Side-chain edits in an antibody Fv against a DUF2384 domain-containing protein

The starting design was an antibody Fv that held the C-terminal tail of its target, a DUF2384 domain-containing protein from Hyphomicrobiales, between its heavy and light chains. The structures described here, and every gain, loss or tie, were computed rather than measured.

Target sequence: MSNLARKQTADNLRGRAGILAEAEAAALSGSALRLAPSRVKAALAPHFDANEIESVVAPHRTLQRRVARGEALTEDESDRAVRLARIADHAERVFGDSDKAGRWLRKPVPALHGRTPVELLQTETGARKVEDELIRIDHGIFG

Starting design: VH: EVQLQQSGAELVRPGALVKLSCKASGFTLTRLYIHWVKQRPEQGLEWIGWIRPISNEIIYDPRFRGKASITADTSSNTAYLQLSSLTSEDAAVYYCATRRVGGGRGKNYWGQGTTLTVSA VL: DIQMTQSPSSLFASLGGKVTITCKASQDIFDLLAWFQHKPGKGPRLLIHYDNIRAPGIPSRFSGSGSGRDYSFSISNLEPEDIATYYCLQYLYLGTFGGGTKLEIK

Here is the predicted structure of the unmutated complex.
């Protein structure tokens, strides 16, 4: 029991679910969210490669510098990391399969005017459109 | 408990208009996607379109634009399919359907179907 | 528009046997494919969605596989209640059913 409980606690703190829970807690308490770059990379890696993370969260050079200096991400960078985590979490719930979710995120989608979900995650408006499409798929088998 | 109850069989003349109904019970249709499907014995199933009542967002298959009109009345918890300028090609069984989601696996519900006969 | 080509249009099979039905999409549909069973006098019944995920209550003898444009559906250990017409449906965009496969069991 203790080893499993400690592993589950560590996995929650280091995983995508932990980032989402921390973001919710910060929002409800009015606290600033500042995530460690290494936590973000580890949590997002199952669904996003380094280039995708860097294009949304912070440029490569910025992330390298923060890791080297032990610095946390800014609030804005942390919010963008949460955006990626939220969309990955939503896609996994809809498809029920991590590989299917990952493939869908990278393919052109007609309802998104031929754009890929990943490229729309550059903005909050784009992310909202991706979430709307996930809701449509989840609520209906029909197009 | 969740049920879609469709209106009864219709016998109509060519050129006429008909409005079929689909009432949801056991849940509120407002936030769902209500789909309509046409079934002909030798031609199989054809998707017509859907409506999301909360936003009044409606999408049609191009083959049904100008033929079909989908609406919903949230106060009566009912979706409607109106078919105009009826011909023998419109004689079919029409189904409404919806999906109630929950935790990655939802349930699909279908109405019992409404038979439309067009007498020439 | 996304076209679905389903084959065969009809099948004859033996009790306890296995059948396989295929659907080919005109473009990649990202595994957004469902399989339905339809019997006269009843509404269609969802068997499989997201290519290979069984709907609640559907026995494991029903299975799906595929990716991209090419999808397959199989029924093993055929039972008399499996006599029906089977349809694939793509739901990536503007839902499109396949032409259907009538299954007869002898």
């Amino acid at each position: 029991m203790s080893n499993l409980a400690r592993k589950q606690t560590a996995d929650n703190l280091r995983g995508r679910a932990g980032i989402l829970a921390e973001a919710e807690a910060a929002a409800l308490s009015g606290s600033a969210l500042r995530l460690a770059p290494s936590r973000v990379k580890a949590a997002l890696a199952p669904h996003f490669d380094a280039n995708e993370i860097e294009s949304v969260v912070a440029p490569h050079r910025t992330l390298q510098r923060r890791v080297a200096r032990g610095e946390a991400l800014t609030e804005d960078e942390s919010d963008r990391a949460v955006r990626l985590a939220r969309i990955a979490d939503h896609a996994e719930r809809v498809f029920g399969d991590s590989d299917k979710a990952g493939r869908w995120l990278r393919k052109p989608v007609p309802a998104l005017h031929g754009r890929t979900p990943v490229e729309l995650l550059q903005t909050e408006t784009g992310a909202r459109k991706v979430e709307d499409e996930l809701i449509r798929i989840d609520h209906g088998i029909f197009g | 408990e969740v049920q879609l109850q469709q209106s009864g069989a219709e016998l109509v003349r060519p050129g006429a208009l008909v409005k079929l109904s689909c009432k949801a019970s056991g849940f509120t249709l407002t936030r769902l996607y209500i789909h309509w499907v046409k079934q002909r014995p030798e031609q199989g199933l054809e998707w017509i379109g859907w409506i999301r009542p909360i936003s009044n967002e409606i999408i049609y298959d191009p083959r049904f634009r100008g033929k079909a009109s989908i609406t919903a009345d949230t106060s009566s918890n009912t979706a409607y399919l109106q078919l105009s300028s009826l011909t023998s090609e419109d004689a079919a069984v029409y189904y409404c359907a919806t999906r109630r989601v929950g935790g990655g696996r939802g349930k699909n519900y279908w109405g019992q179907g409404t038979t439309l006969t067009v007498s020439a | 528009d996304i076209q679905m080509t389903q084959s065969p249009s009809s099948l004859f099979a033996s009790l306890g046997g296995k059948v396989t039905i295929t659907c080919k999409a005109s473009q990649d549909i990202f595994d957004l494919l469902a399989w339905f069973q339809h019997k006269p006098g009843k509404g269609p019944r969802l068997l499989i969605h997201y290519d290979n995920i069984r709907a609640p209550g559907i026995p494991s003898r029903f299975s799906g596989s595929g990716s991209g444009r090419d999808y397959s559906f199989s029924i093993s250990n055929l039972e008399p209640e499996d006599i029906a017409t089977y349809y694939c449906l793509q739901y990536l965009y503007l839902g499109t059913f396949g032409g259907g496969t009538k299954l007869e069991i002898k």

Residues are numbered sequentially along each chain, without an antibody numbering scheme. Target Phe142 sat among heavy-chain His35, Trp47 and Trp110 and light-chain Phe36, Leu89 and Phe97. Heavy-chain loops covered target Arg136, Asp138 and His139, while light-chain loops reached target Phe95, Trp104 and Pro110.

The first variant, heavy-chain G104R, raised predicted affinity greatly over the start and was carried forward. This CDR-H3 glycine had made no lasting contact, whereas arginine hydrogen-bonded to the backbone of target Arg93, Val94 and Phe95. These residues end a helix, where exposed carbonyls suit a positive hydrogen-bond donor, which probably explains the gain.

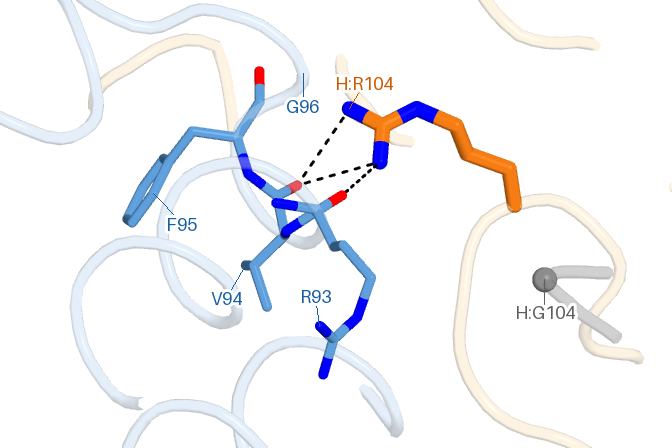
Heavy-chain G104R by target Arg93, Val94, Phe95 and Gly96, with the old binder overlaid on the new pose (old side chain gray, new orange, target blue). Throughout, dashed lines are the polar contacts of just the one model drawn; only those that persist from model to model count as bonds in the text.

Judged against the best design so far, heavy-chain W50Y + T98S with light-chain Y50R + L92F had a looser predicted hold. Light-chain Arg50 turned a hydrogen bond with target Asp138 into a salt bridge, and light-chain Phe92 met target Pro110. However, heavy-chain Tyr50 only brushed target Arg136, where tryptophan had packed, and CDR-H3 lost hydrogen bonds to target Asp138 and Arg93. No single edit could be blamed.

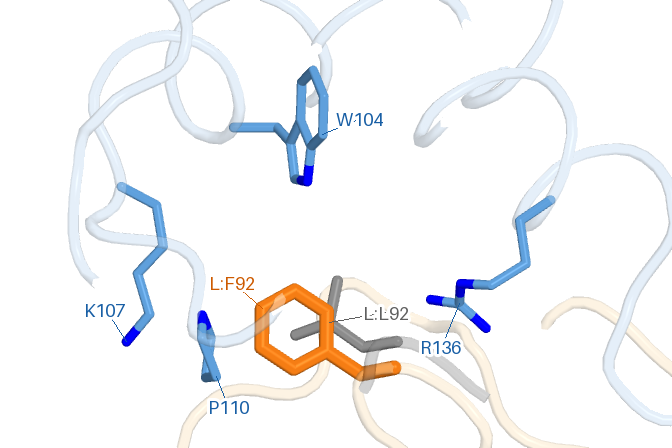
Light-chain L92F within the combined variant, near target Trp104, Lys107, Pro110 and Arg136.

Heavy-chain Y33K was predicted to bind much less tightly. The CDR-H1 tyrosine had lain against target Arg136 and His139, but lysine only grazed Arg136, and heavy-chain Trp50 lost its packing there too. A flexible positive chain was probably a poor substitute for a ring beside an arginine.

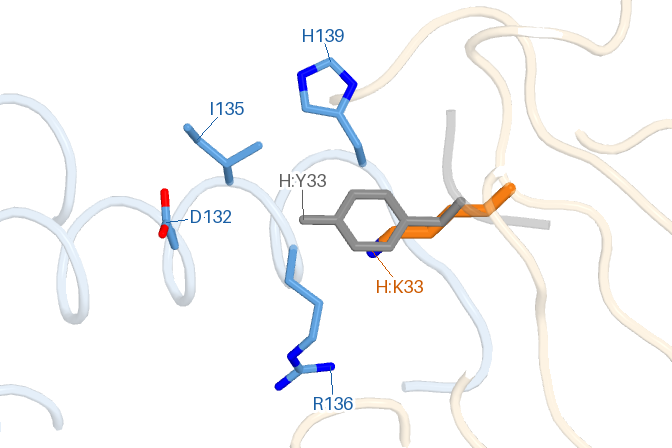
Heavy-chain Y33K with target Asp132, Ile135, Arg136 and His139.

With heavy-chain R104Q, the modelled complex formed far less readily. Glutamine kept the hydrogen bond to the backbone of target Phe95 but lost those to Arg93 and Val94. The helix end appeared to need arginine's reach, charge or wider spread of donors.

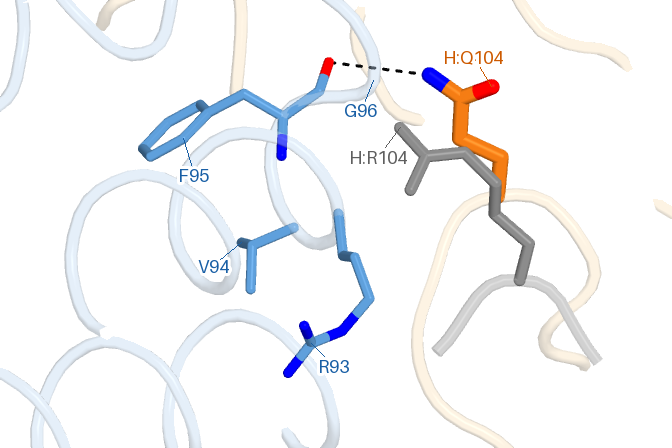
Heavy-chain R104Q with target Arg93, Val94, Phe95 and Gly96.

Light-chain L92F on its own lowered predicted affinity. This CDR-L3 position kept its backbone hydrogen bond to target Arg136 and gained packing on Trp104, while light-chain Gln27 lost its bond to target Lys107. The larger ring may have disturbed its neighbors by more than the new contact was worth.

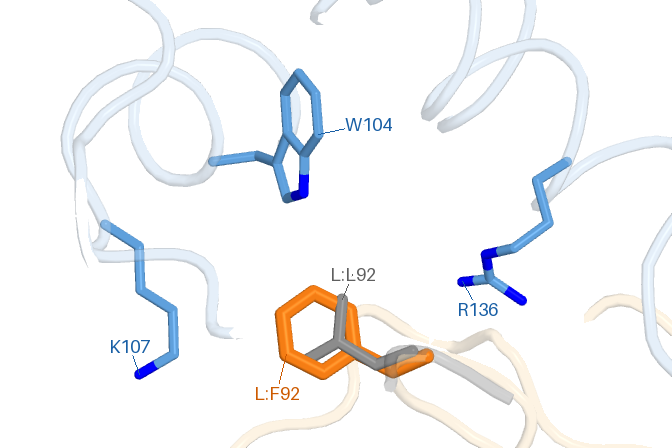
Light-chain L92F with target Trp104, Lys107 and Arg136.

The light-chain Y91R variant's computed hold was about as firm as that of the best design so far, and the edit was not kept. Tyrosine had packed on target Ile137 and Ile141, whereas arginine hydrogen-bonded to the backbone of Ile137, Gly140 and Ile141. Polar bonds seemed to repay the lost packing roughly evenly.

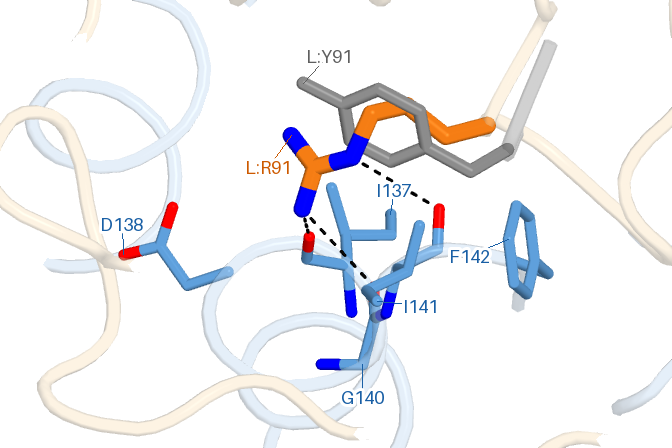
Light-chain Y91R with target Ile137, Asp138, Gly140, Ile141 and Phe142.

Heavy-chain Y33E left the binder much weaker in the prediction. Glutamate hardly reached target Arg136 or His139 and, as with lysine, heavy-chain Arg99 lost its bond to the backbone of target Asp138. Since both charges fared badly, the position probably needed a packing surface.

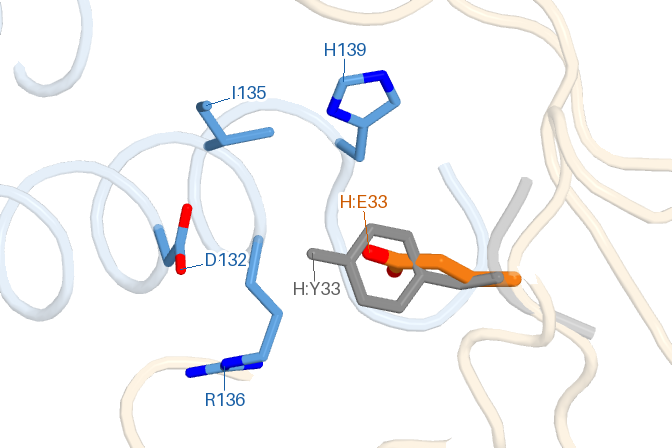
Heavy-chain Y33E with target Asp132, Ile135, Arg136 and His139.

Heavy-chain E57R made the modelled partners associate more readily, and this became the best design so far. The CDR-H2 glutamate had no stable contact, and arginine came only lightly against target Asp132. So faint a contact explained little, though replacing a negative charge with a positive one near an aspartate may have helped.

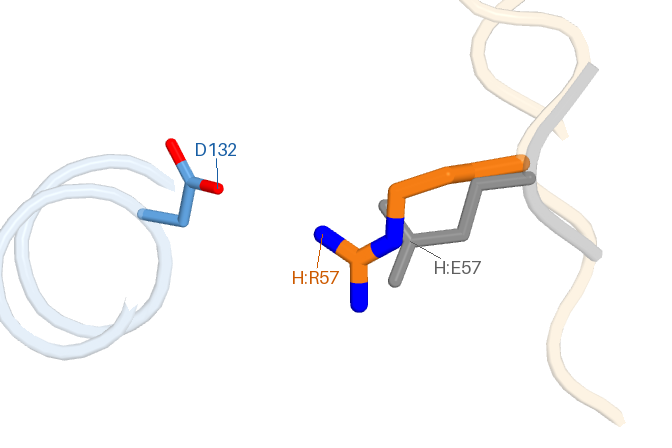
Heavy-chain E57R with target Asp132.

Light-chain G95E reduced the computed affinity. The CDR-L3 glycine had just skimmed target Phe142 and Gly143. Glutamate packed on Phe142, but heavy-chain Trp47 lost contact with target Gly143, suggesting that a side chain crowded the tail in this pose.

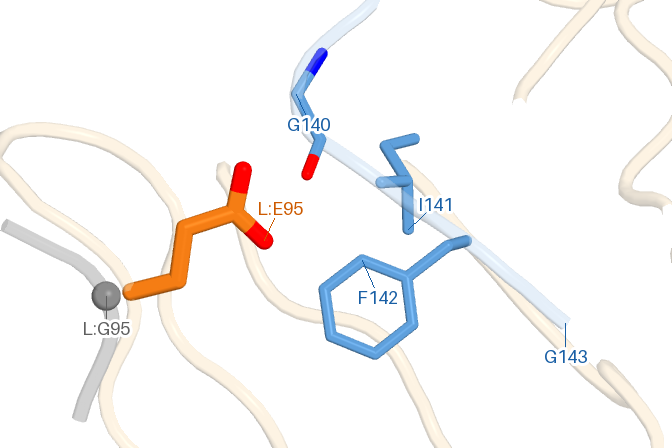
Light-chain G95E with target Gly140, Ile141, Phe142 and Gly143.

Heavy-chain R52V + R104K with light-chain D28K + Y91Q gave a far looser predicted hold. The variant could not be placed reliably, so its contacts were unknown. It replaced the arginine at the helix end, an aspartate salt-bridged to target Arg103, and a tyrosine packed on target Ile137, Ile141 and Phe142. Any of these might have mattered.

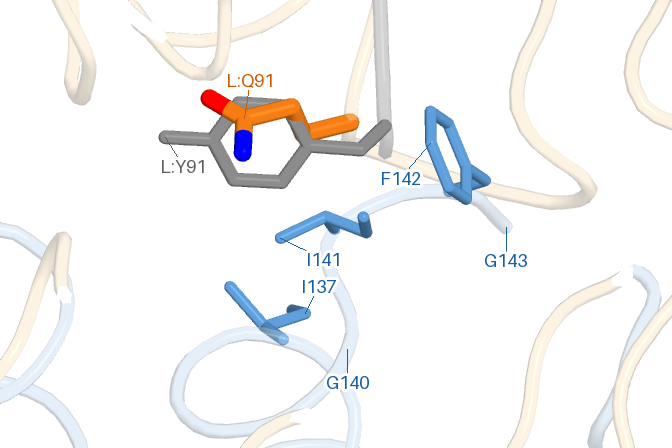
Light-chain Y91Q overlaid on the earlier design's pose, with target Ile137, Gly140, Ile141, Phe142 and Gly143.

Heavy-chain R99T was expected to bind far less tightly. This CDR-H3 arginine had hydrogen-bonded to the backbone of target Asp138 and packed on His139 and Ile141. Threonine, apparently too short, lost the bond and kept only glancing contact with the other residues.

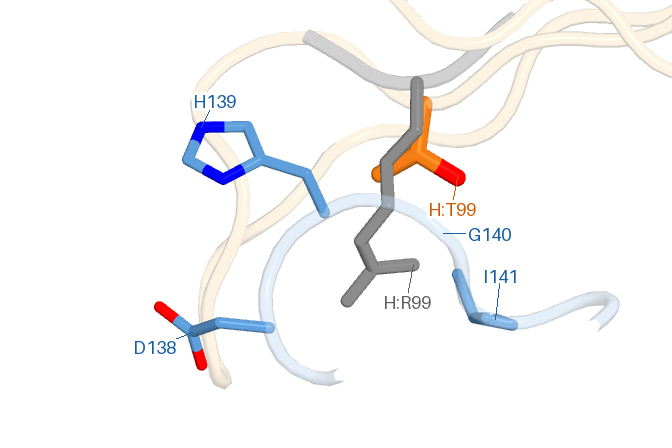
Heavy-chain R99T with target Asp138, His139, Gly140 and Ile141.

The heavy-chain N108V variant associated less readily in the model. The CDR-H3 asparagine had packed on target Ile141, while valine packed on Phe142 instead, and heavy-chain Trp47 lost target Gly143. The branched side chain may have nudged the tail, though the contacts gave no clear cause.

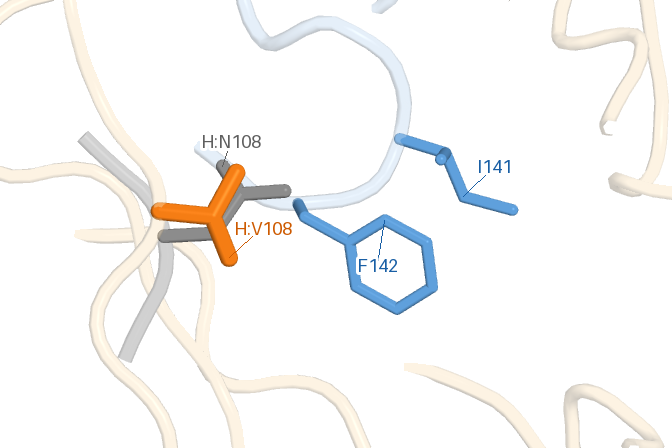
Heavy-chain N108V with target Ile141 and Phe142.

Light-chain G95V lowered predicted affinity. Like glutamate, valine packed on target Phe142 at the expense of the contact between heavy-chain Trp47 and target Gly143. Light-chain Tyr91 also came off target Phe142. Similar results from unlike side chains pointed to a lack of room in this arrangement.

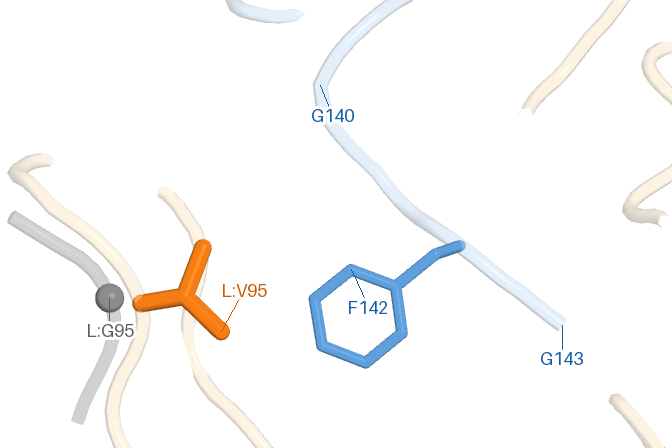
Light-chain G95V with target Gly140, Phe142 and Gly143.

Heavy-chain G102R loosened the computed hold greatly. Glycine had lain lightly against target Asp138 and His139, but arginine found no lasting partner. More distant contacts with target Lys107, Phe142 and Gly143 disappeared, so CDR-H3 may have relied on this glycine for its shape.

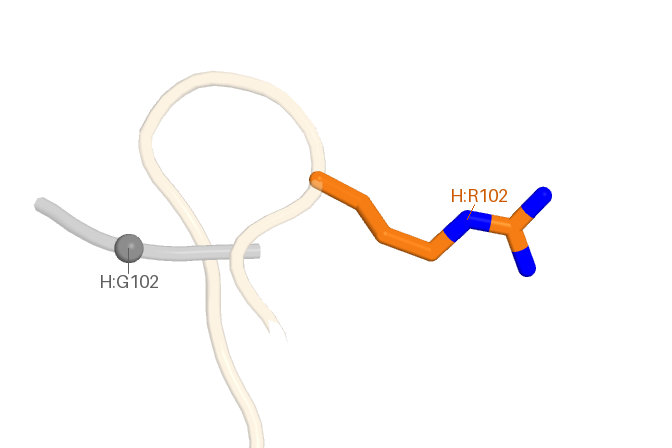
Heavy-chain G102R with the old binder overlaid on the new pose and no target residue near enough to draw.

Heavy-chain R99G + V101M with light-chain Q27E + Y50W was predicted to bind less tightly. Light-chain Glu27 formed a salt bridge with target Lys107, and light-chain Trp50 traded a hydrogen bond to target Asp138 for packing on Val94 and Ile137. Heavy-chain Met101 made no stable contact, and Gly99 lacked arginine's bond to target Asp138. The drop was consistent with R99T, although no edit was isolated here.

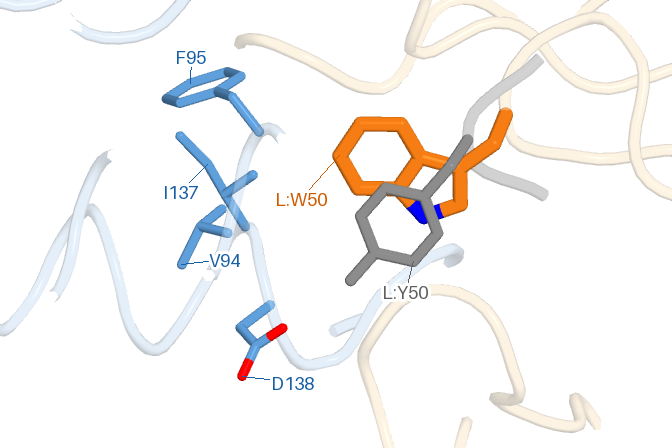
Light-chain Y50W with target Val94, Phe95, Ile137 and Asp138.

Heavy-chain R105S with light-chain Y91K + Y93E + G95E associated more readily in the prediction and became the best design so far. Heavy-chain Ser105 made a backbone-to-backbone hydrogen bond with target Gly143, where arginine had had no partner. Light-chain Lys91 kept packing on target Ile137 and Phe142 and bonded to their backbone. Light-chain Glu93 stayed on target Pro110 and added a salt bridge to Lys107, while Glu95 packed on target Gly140 and Ile141 and bonded to the latter's backbone.

The tail had also shifted: target Phe142 left heavy-chain His35 and Trp47, and target Ile141 met heavy-chain Ala97. That rearrangement may explain why G95E, unfavorable alone, fitted here. The gain could be credited only to the combination.

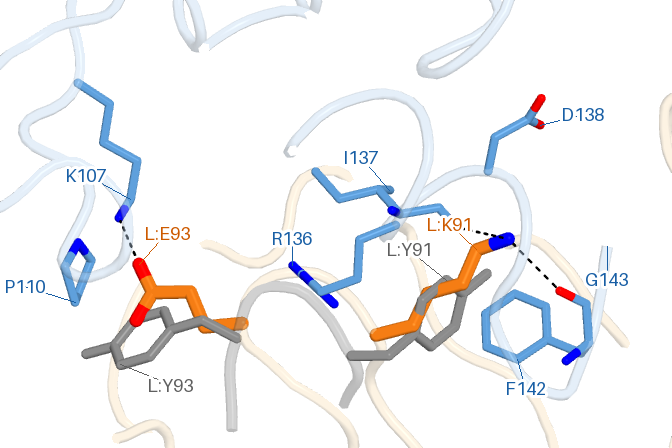
Light-chain Y91K + Y93E with target Lys107, Pro110, Arg136, Ile137, Asp138, Phe142 and Gly143.

Heavy-chain Y33I left predicted affinity about unchanged and was not adopted. By then the tyrosine packed only on target His139, and isoleucine did the same, though light-chain His49 lost a bond to target Gly143. An uncharged packing side chain seemed sufficient, but lysine and glutamate had been tried in the earlier pose, which limited the comparison.

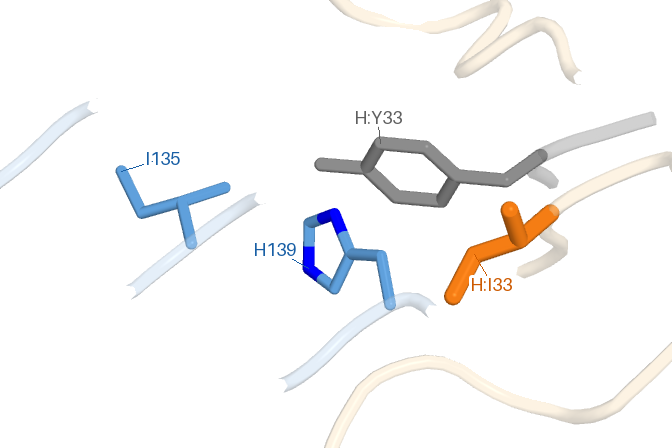
Heavy-chain Y33I with target Ile135 and His139.

The best design overall carried heavy-chain E57R + G104R + R105S and light-chain Y91K + Y93E + G95E. It was predicted to bind far better than the start, with a confidently modelled interface.

Final design: VH: EVQLQQSGAELVRPGALVKLSCKASGFTLTRLYIHWVKQRPEQGLEWIGWIRPISNRIIYDPRFRGKASITADTSSNTAYLQLSSLTSEDAAVYYCATRRVGGRSGKNYWGQGTTLTVSA VL: DIQMTQSPSSLFASLGGKVTITCKASQDIFDLLAWFQHKPGKGPRLLIHYDNIRAPGIPSRFSGSGSGRDYSFSISNLEPEDIATYYCLQKLELETFGGGTKLEIK

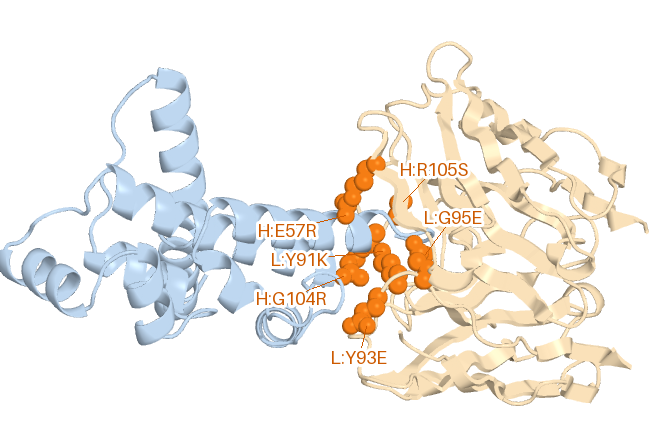
The whole final complex, target pale blue and binder pale orange, with side chains that differ from the start as orange spheres.

The predictions favored enclosing the target's hydrophobic tail while hydrogen-bonding to its backbone. In the final design, target Ile141 lay against heavy-chain His35, Ala97 and Trp110, and target Phe142 against light-chain Ala34, Leu46, His49, Tyr50 and Leu89. The clearest preferences were for arginine at heavy-chain 104, facing the helix end at target Val94 and Phe95, and at heavy-chain 99, reaching the tail's backbone. Heavy-chain 33 suited an uncharged side chain against target His139, and heavy-chain 57 suited arginine near target Asp132. Light-chain 91 accepted tyrosine or a long positive donor, while light-chain Asp28, Asp31 and Glu93 complemented target Arg103, Lys100 and Lys107.

The predictions disfavored shortening the arginines at heavy-chain 99 and 104, placing a charge at heavy-chain 33, and adding bulk at heavy-chain 102 or light-chain 92. Valine at heavy-chain 108 was also unfavorable, as was replacing light-chain Gly95 without accompanying edits.